The target is a dinitrogenase iron-molybdenum cofactor biosynthesis protein from Methanobacterium.

Target sequence: MTTICIPTLQNQGLSSEISMHFGKSPFFTFLKMENNEIKNVETVESRGRHTGGAITPAEIILNHNADVLVCGNLGSKAVNMLKNSGLKVYSGASGTVKEAVEKYLAGELSTADDNSCTEKH

Starting minibinder sequence: SELERAIEEAAKFVEKTKLISKEDARDALFLLKLLREASEKGKKDARFAMLYFSAFAQKVEPILRKDKEFRRLFRKLKRALQRWLAQ

Here is the predicted structure of the unmutated complex.
């Protein structure tokens, strides 16, 4: 079973719109996945904050035992912090939770590793 | 413990430094407090410890660029955390 976290603008399950800003997201929606099927959907209210305040969202995500974060935009500092805590981070999602999950399962989202948060070759 | 001592050494440096703002220093010290608390809970909460350490590293990055003594303290902290995680 894999738990996917998605920042969302509403508490409307699969029809919720993705929040494009992780640190300012009003909600986080958690999807428990088994055999590429959604077994449970839970939404948690959050106090979104700017990049310097991303600790509280990260703590919420870890308390819900998330394995994967699927998001729209994410700054390099937040990516580094979340990946170092053991999350797999996928960026470039848009639209609804349903649409984001479909792209994730199809392998159509980029990992945040491909972002140039370092000046490496 | 090795980790607790390394946290204390880093905290003492951060309390005195002028190389980051007072606000950033307070944030860095708070993150070290959270790291210490994660390490003391009788269960190793590695994900939270790594979260707090990573956030701390980002806050003190200007110090790391400018101060050789702090780079030494930071390396000691990182190694102590790695050993703690491996237990």
């Amino acid at each position: 079973m894999t738990t996917i976290c998605i920042p969302t603008l509403q508490n409307q399950g699969l029809s919720s719109e993705i929040s494009m800003h992780f640190g300012k997201s009003p909600f986080f929606t958690f999807l428990k996945m088994e055999n590429n099927e959604i077994k449970n959907v839970e939404t948690v209210e959050s106090r979104g904050r700017h990049t310097g305040g991303a600790i509280t969202p990260a703590e919420i995500i870890l308390n819900h035992n998330a394995d994967v974060l699927v998001c729209g935009n994410l700054g390099s500092k937040a990516v580094n912090m979340l990946k170092n805590s053991g999350l797999k981070v996928y960026s470039g999602a848009s639209g609804t939770v349903k649409e984001a999950v479909e792209k994730y399962l199809a392998g159509e989202l980029s990992t945040a590793d491909d972002n140039s948060c370092t000046e490496k070759h | 413990s090795e980790l607790e001592r390394a946290i204390e050494e880093a905290a003492k440096f951060v309390e005195k430094t002028k190389l980051i703002s007072k606000e950033d220093a307070r944030d860095a010290l708070f993150l070290l407090k959270l790291l210490r608390e994660a390490s003391e809970k009788g269960k190793k909460d590695a994900r939270f410890a790594m979260l707090y350490f990573s956030a701390f590293a980002q806050k003190v990055e200007p110090i790391l660029r400018k101060d050789k003594e702090f780079r030494r303290l930071f390396r000691k902290l990182k190694r102590a955390l790695q050993r703690w995680l491996a237990q």

All structures and binding effects here are model predictions, and experiments might show something different.

## Variant 1: Q58Y

Q58Y puts an aromatic ring on the binder's third helix, where Q58 rests against target K77 and hydrogen-bonds to its backbone. The variant underperforms the starting design in silico. Y58 lies against target K77 and M81 and hydrogen-bonds to N80, but the backbone bond is gone. That bond may be worth more than the added contacts, and the starting design remains the running best.

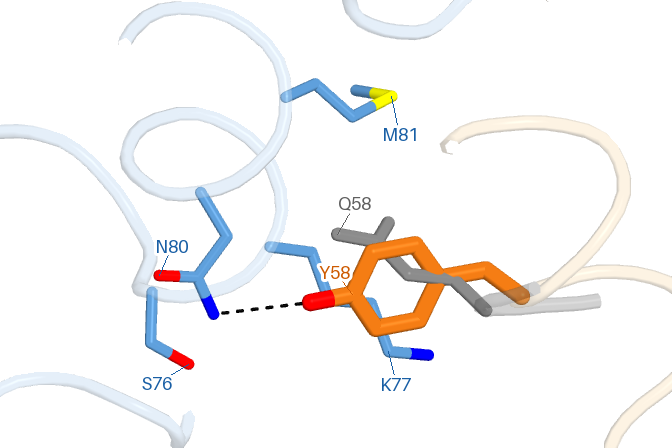
Q58Y is shown with target K77, N80 and M81, with the old side chain in gray, the new one in orange and target residues in blue. Dashes in these pictures mark polar contacts in a single prediction; only those that persist from model to model count as bonds in the text.

## Variant 2: Q58E

Q58E keeps the shape of the glutamine that bonds to target K77 but turns its amide into a carboxylate. This edit is expected to reduce affinity and is dropped. E58 still touches K77, without the backbone bond. Charged glutamate cannot donate a hydrogen bond, which suggests that glutamine serves as a donor here.

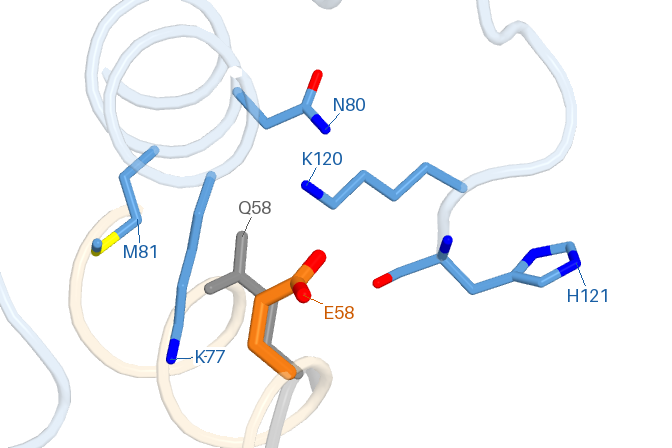
Q58E is shown with target K77, N80 and M81.

## Variant 3: M50P

M50P replaces a methionine in the binder's third helix that only grazes target N84 and S85. The result is a large predicted loss, and the variant cannot be placed on the target with confidence. Proline lacks the backbone NH that helical hydrogen bonding needs, so it probably distorts the helix carrying most of the interface.

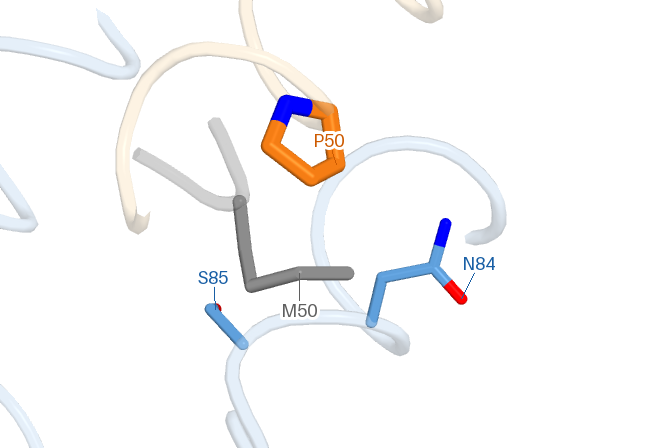
M50P is shown with target N84 and S85.

## Variant 4: L51N

Binder L51, also on the third helix, nestles among target I55, A58, L62 and M81, and L51N swaps it for a small amide. The variant underperforms by a wide margin in silico, and no reliable bound arrangement emerges. These target residues form a hydrophobic patch, where asparagine would likely give up its bonds to water and find little to replace them.

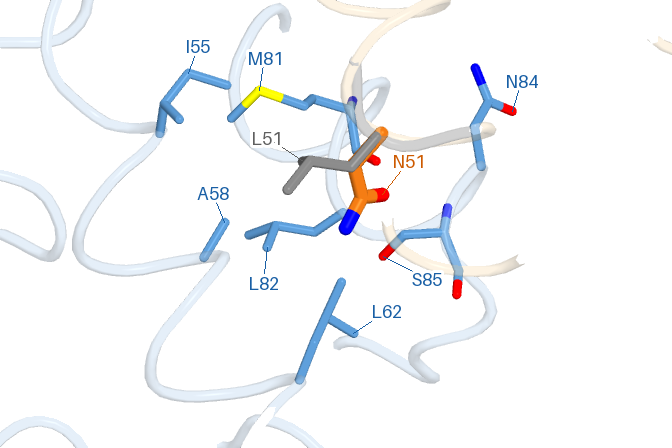
L51N, laid onto the earlier design's pose, is shown with target I55, A58, L62 and M81.

## Variant 5: D45K

D45K reverses a charge in the binder loop leading into the third helix, where D45 has no lasting contact with the target. The edit is expected to enhance affinity, and this variant becomes the running best. K45 only brushes target N63, so direct contact explains little. A positive charge may suit the surface around target E59 better than a negative one, or the edit may help the loop settle.

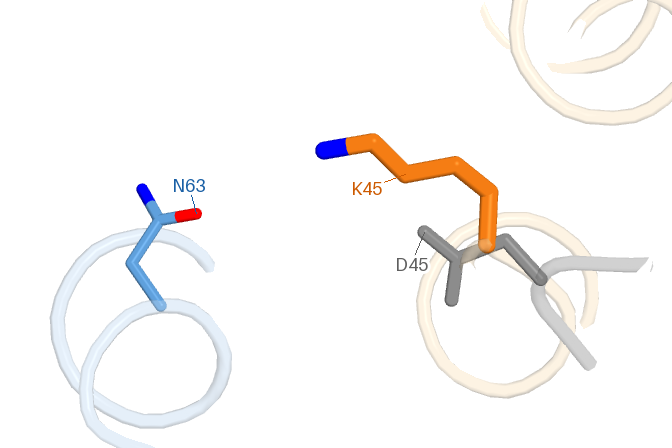
D45K is shown with target N63.

## Variant 6: M50R

With D45K carried forward, binder M50 rests against target N84, and M50R offers a longer, charged side chain there. Predicted affinity is essentially unchanged, so the edit is not kept. R50 touches target N84 and S85 and hydrogen-bonds to the N84 backbone, while binder L51 loses a contact it has with S85 in the running best. The gains and losses may cancel, or the new bond may simply be worth little.

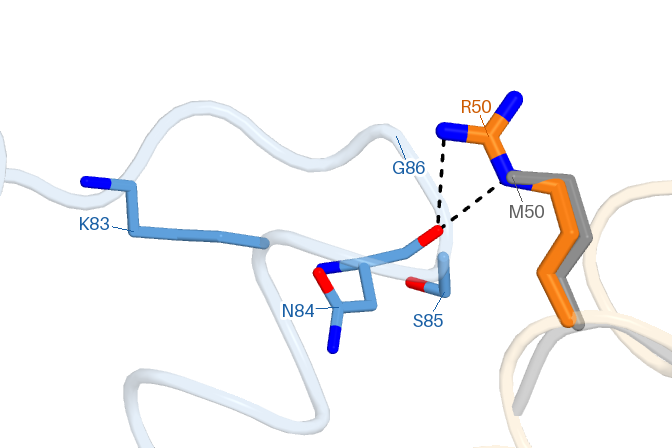
M50R is shown with target K83, N84, S85 and G86.

## Variant 7: A57S

A57S adds a hydroxyl to a third-helix binder residue that does not consistently reach the target. The variant performs about as well as the running best in silico and is not adopted. S57 makes no lasting contact either, consistent with a small change outside the binding face being tolerated.

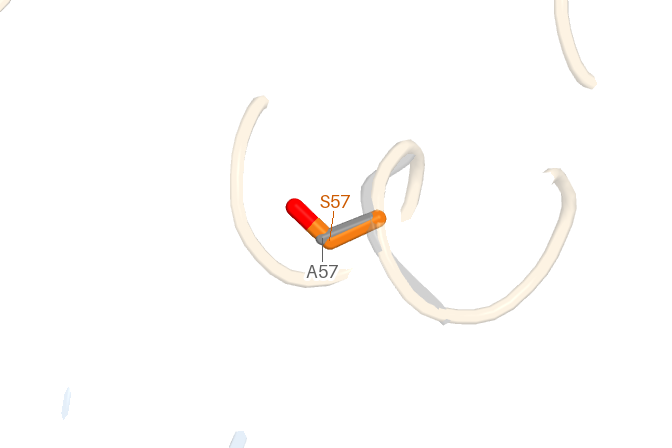
A57S is shown, with no target residue close enough to draw.

## Variant 8: Q58E

Q58E is now made in the design carrying K45, where binder Q58 still bonds to the backbone of target K77. It brings a predicted loss. E58 stays against K77 without that bond, binder L51 loses contact with target S85, and binder S54 loses a hydrogen bond to target N80. The glutamine thus appears to help seat the neighboring stretch of helix.

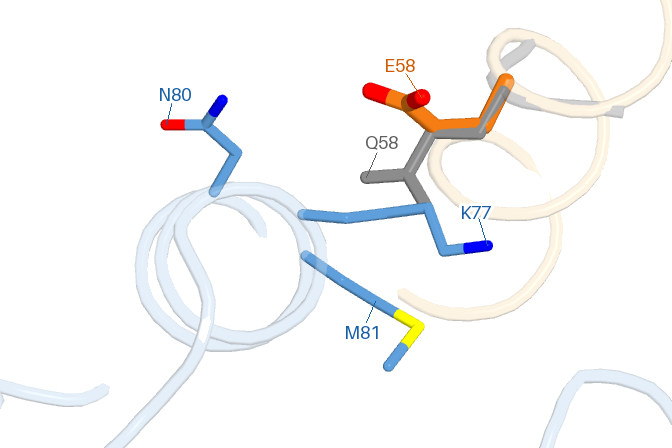
Q58E is shown beside target K77, N80 and M81.

## Variant 9: L34R

L34R replaces a leucine on the binder's second helix that just skims target E59. The variant outperforms the running best in silico and takes its place, carrying D45K+L34R. R34 also only skims E59, and binder M50 loosens its contact with target N84, so closer packing does not explain the result. Attraction between arginine and the acidic E59 is plausible, since charges interact without needing to touch.

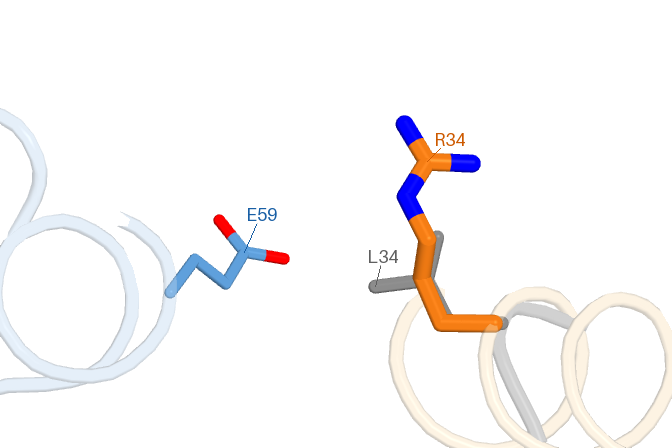
L34R is shown with target E59.

## Variant 10: F30H

F30H puts a smaller, more polar ring on the binder's second helix, where F30 has no persistent target contact. No appreciable change in affinity is predicted, and F30 stays. H30 likewise finds no partner on the target, which probably leaves the interface indifferent to the swap.

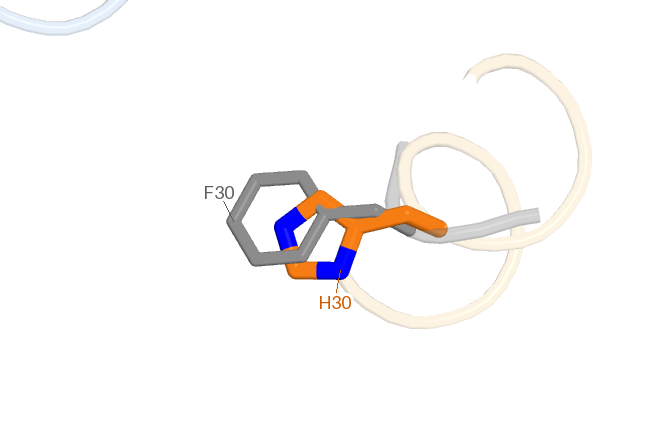
F30H is shown, with no target residue near enough to draw.

## Variant 11: M50R

M50R returns in the design carrying D45K+L34R, where binder M50 touches target N84 and S85 only lightly. The variant comes out roughly level in silico and is not kept. R50 again lies against both residues and bonds to the N84 backbone, this time with no contact lost elsewhere. That favors the idea that the bond itself adds little, perhaps because water competes for it at the rim of the interface.

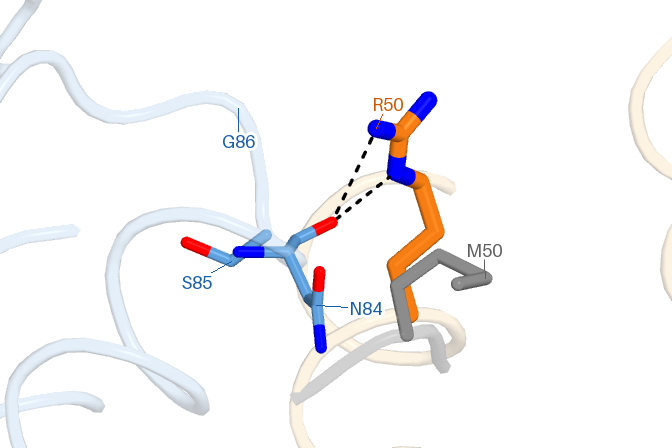
M50R is shown with target N84, S85 and G86.

## Variant 12: F48Q

Binder F48, on the third helix, lies across target E59, L62 and N63, and F48Q trades its ring for a flexible amide. The edit is expected to reduce affinity. Q48 keeps the L62 contact and hydrogen-bonds to N63, but it no longer packs against E59 or N63, and binder S54 loses its packing against target N84. The new bond apparently cannot replace the broad cover of a flat ring.

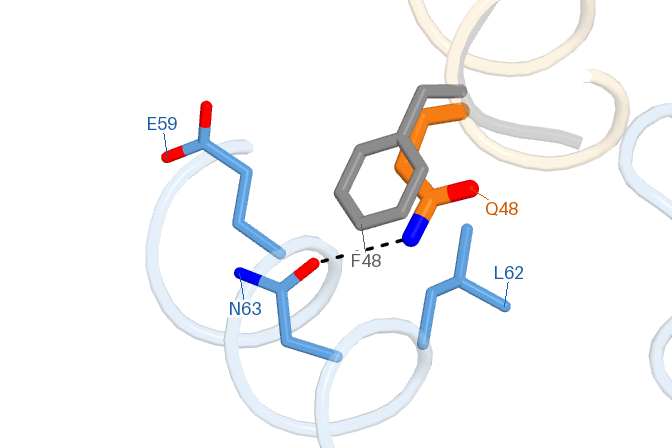
F48Q is shown with target E59, L62 and N63.

## Variant 13: F48W

F48W enlarges the binder ring that covers target E59, L62 and N63. A large predicted loss follows. W48 touches the same residues, so the contacts do not account for it. The bulkier indole may fit only with strain, which would mean that this site selects for size and shape as well as aromatic character.

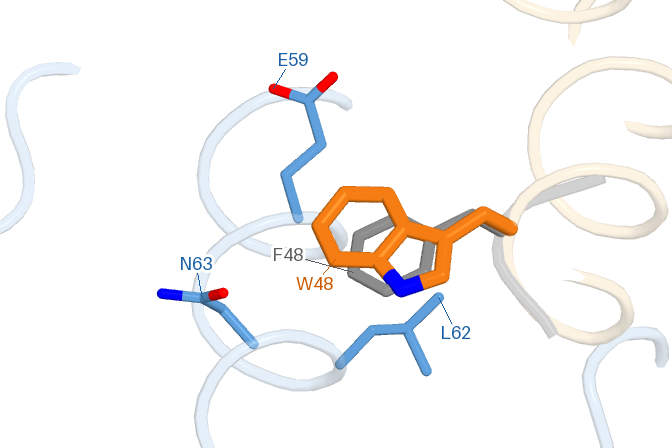
F48W is shown with target E59, L62 and N63.

## Variant 14: E61L

E61L makes a third-helix binder position hydrophobic, removing a glutamate with no sustained target contact. The variant underperforms the running best in silico. L61 does not engage the target either, but binder M50 gains contact with target S85 and binder S54 loses its hydrogen bond to target N80. These changes hint that the helix shifts, showing how an edit outside the interface might still disturb it.

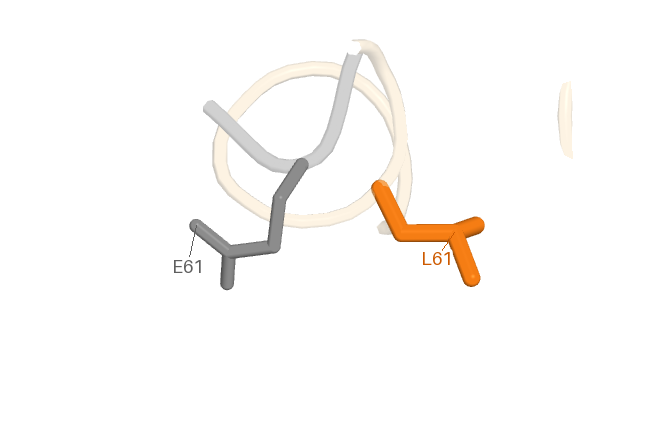
E61L is shown, with no target residue within drawing range.

## Variant 15: L51Q

In the running best, binder L51 sits against target I55, A58, L62, M81 and S85, and L51Q substitutes an amide longer than asparagine. The edit is expected to reduce affinity sharply, and the variant has no dependable placement on the target. Since both amides fare so poorly, the likely problem is polarity against the hydrophobic patch, which extra reach does not fix.

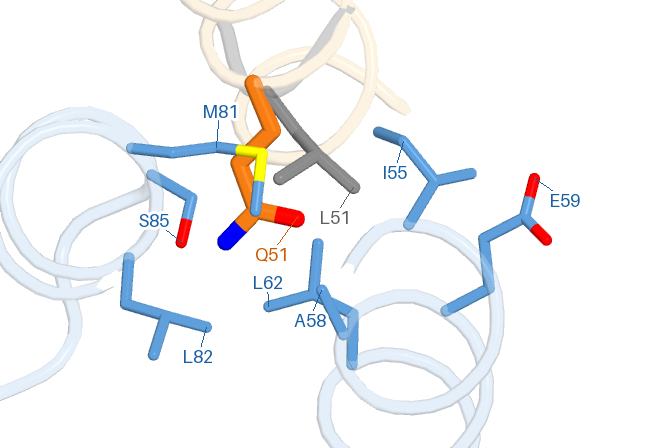
L51Q, laid onto the earlier design's pose, is shown with target I55, A58, L62, M81 and S85.

## Variant 16: F48N

F48N puts a short amide in place of the binder ring spanning target E59, L62 and N63. The outcome is a predicted loss. Like glutamine, N48 touches L62 and hydrogen-bonds to N63 while giving up E59. Binder R47 also loses its bond to the backbone of target S85, and binder S54 its packing against target N84. Phenylalanine's fit probably helps hold these other residues in position.

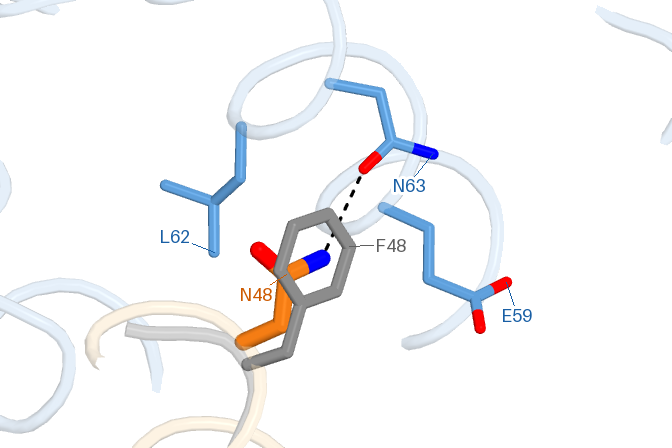
F48N is shown with target E59, L62 and N63.

## Variant 17: Y52R

Binder Y52, on the third helix, leans on target E59 and hydrogen-bonds to it, and Y52R places a positive charge there. The variant underperforms severely in silico, leaving no trustworthy bound structure to inspect. Although arginine could in principle form a salt bridge with E59, tyrosine's rigid ring and precisely placed hydroxyl likely supply a fit that charge alone cannot.

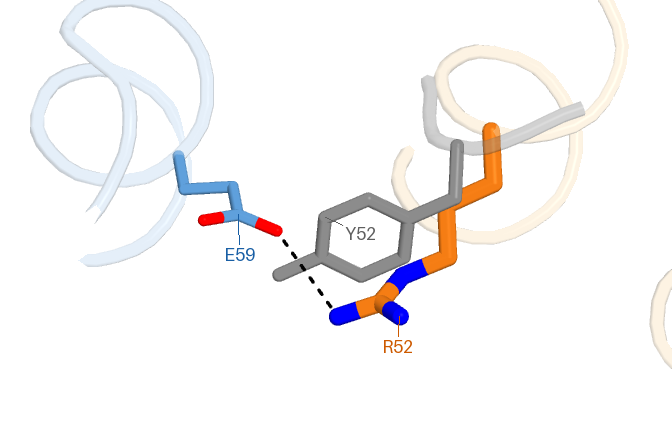
Y52R is shown with target E59.

## The overall best design

The best design is variant 9, carrying D45K+L34R. It far outperforms the starting design in silico, and its interface is predicted with confidence.

Final sequence: SELERAIEEAAKFVEKTKLISKEDARDALFLLKRLREASEKGKKKARFAMLYFSAFAQKVEPILRKDKEFRRLFRKLKRALQRWLAQ

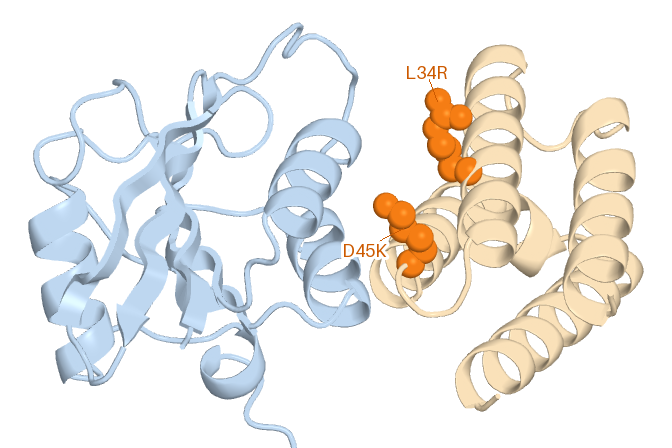
The final complex is shown with the target in pale blue, the binder in pale orange and the side chains from D45K+L34R as orange spheres.

## What this target wants from a binder

The predictions favor an unbroken third helix laid over the target's hydrophobic patch of I55, A58, L62 and M81. Binder L51 supplies the nonpolar center, with binder L31 and A55 adding contact around it, though those two positions are untested.

Around that center, the predictions favor phenylalanine at binder position 48 to cover target E59, L62 and N63, tyrosine at 52 to meet target E59, and glutamine at 58 to bond to the backbone of target K77. Binder R47 and S54, also untested, add modelled hydrogen bonds, R47 to the backbone of target A66 and S85, and S54 to target N80 and N84. At the rim, positive side chains at binder positions 34 and 45 bring predicted gains despite little direct contact.

The predictions disfavor amides at binder positions 48 and 51, tryptophan at 48, arginine at 52, proline at 50, leucine at 61, and replacements at 58 that give up the backbone bond. An added hydrogen bond, as at binder positions 48 and 50, is not enough to raise predicted affinity. Overall, they favor keeping the closely fitted core and adjusting charge at its edge, near target E59 and N63.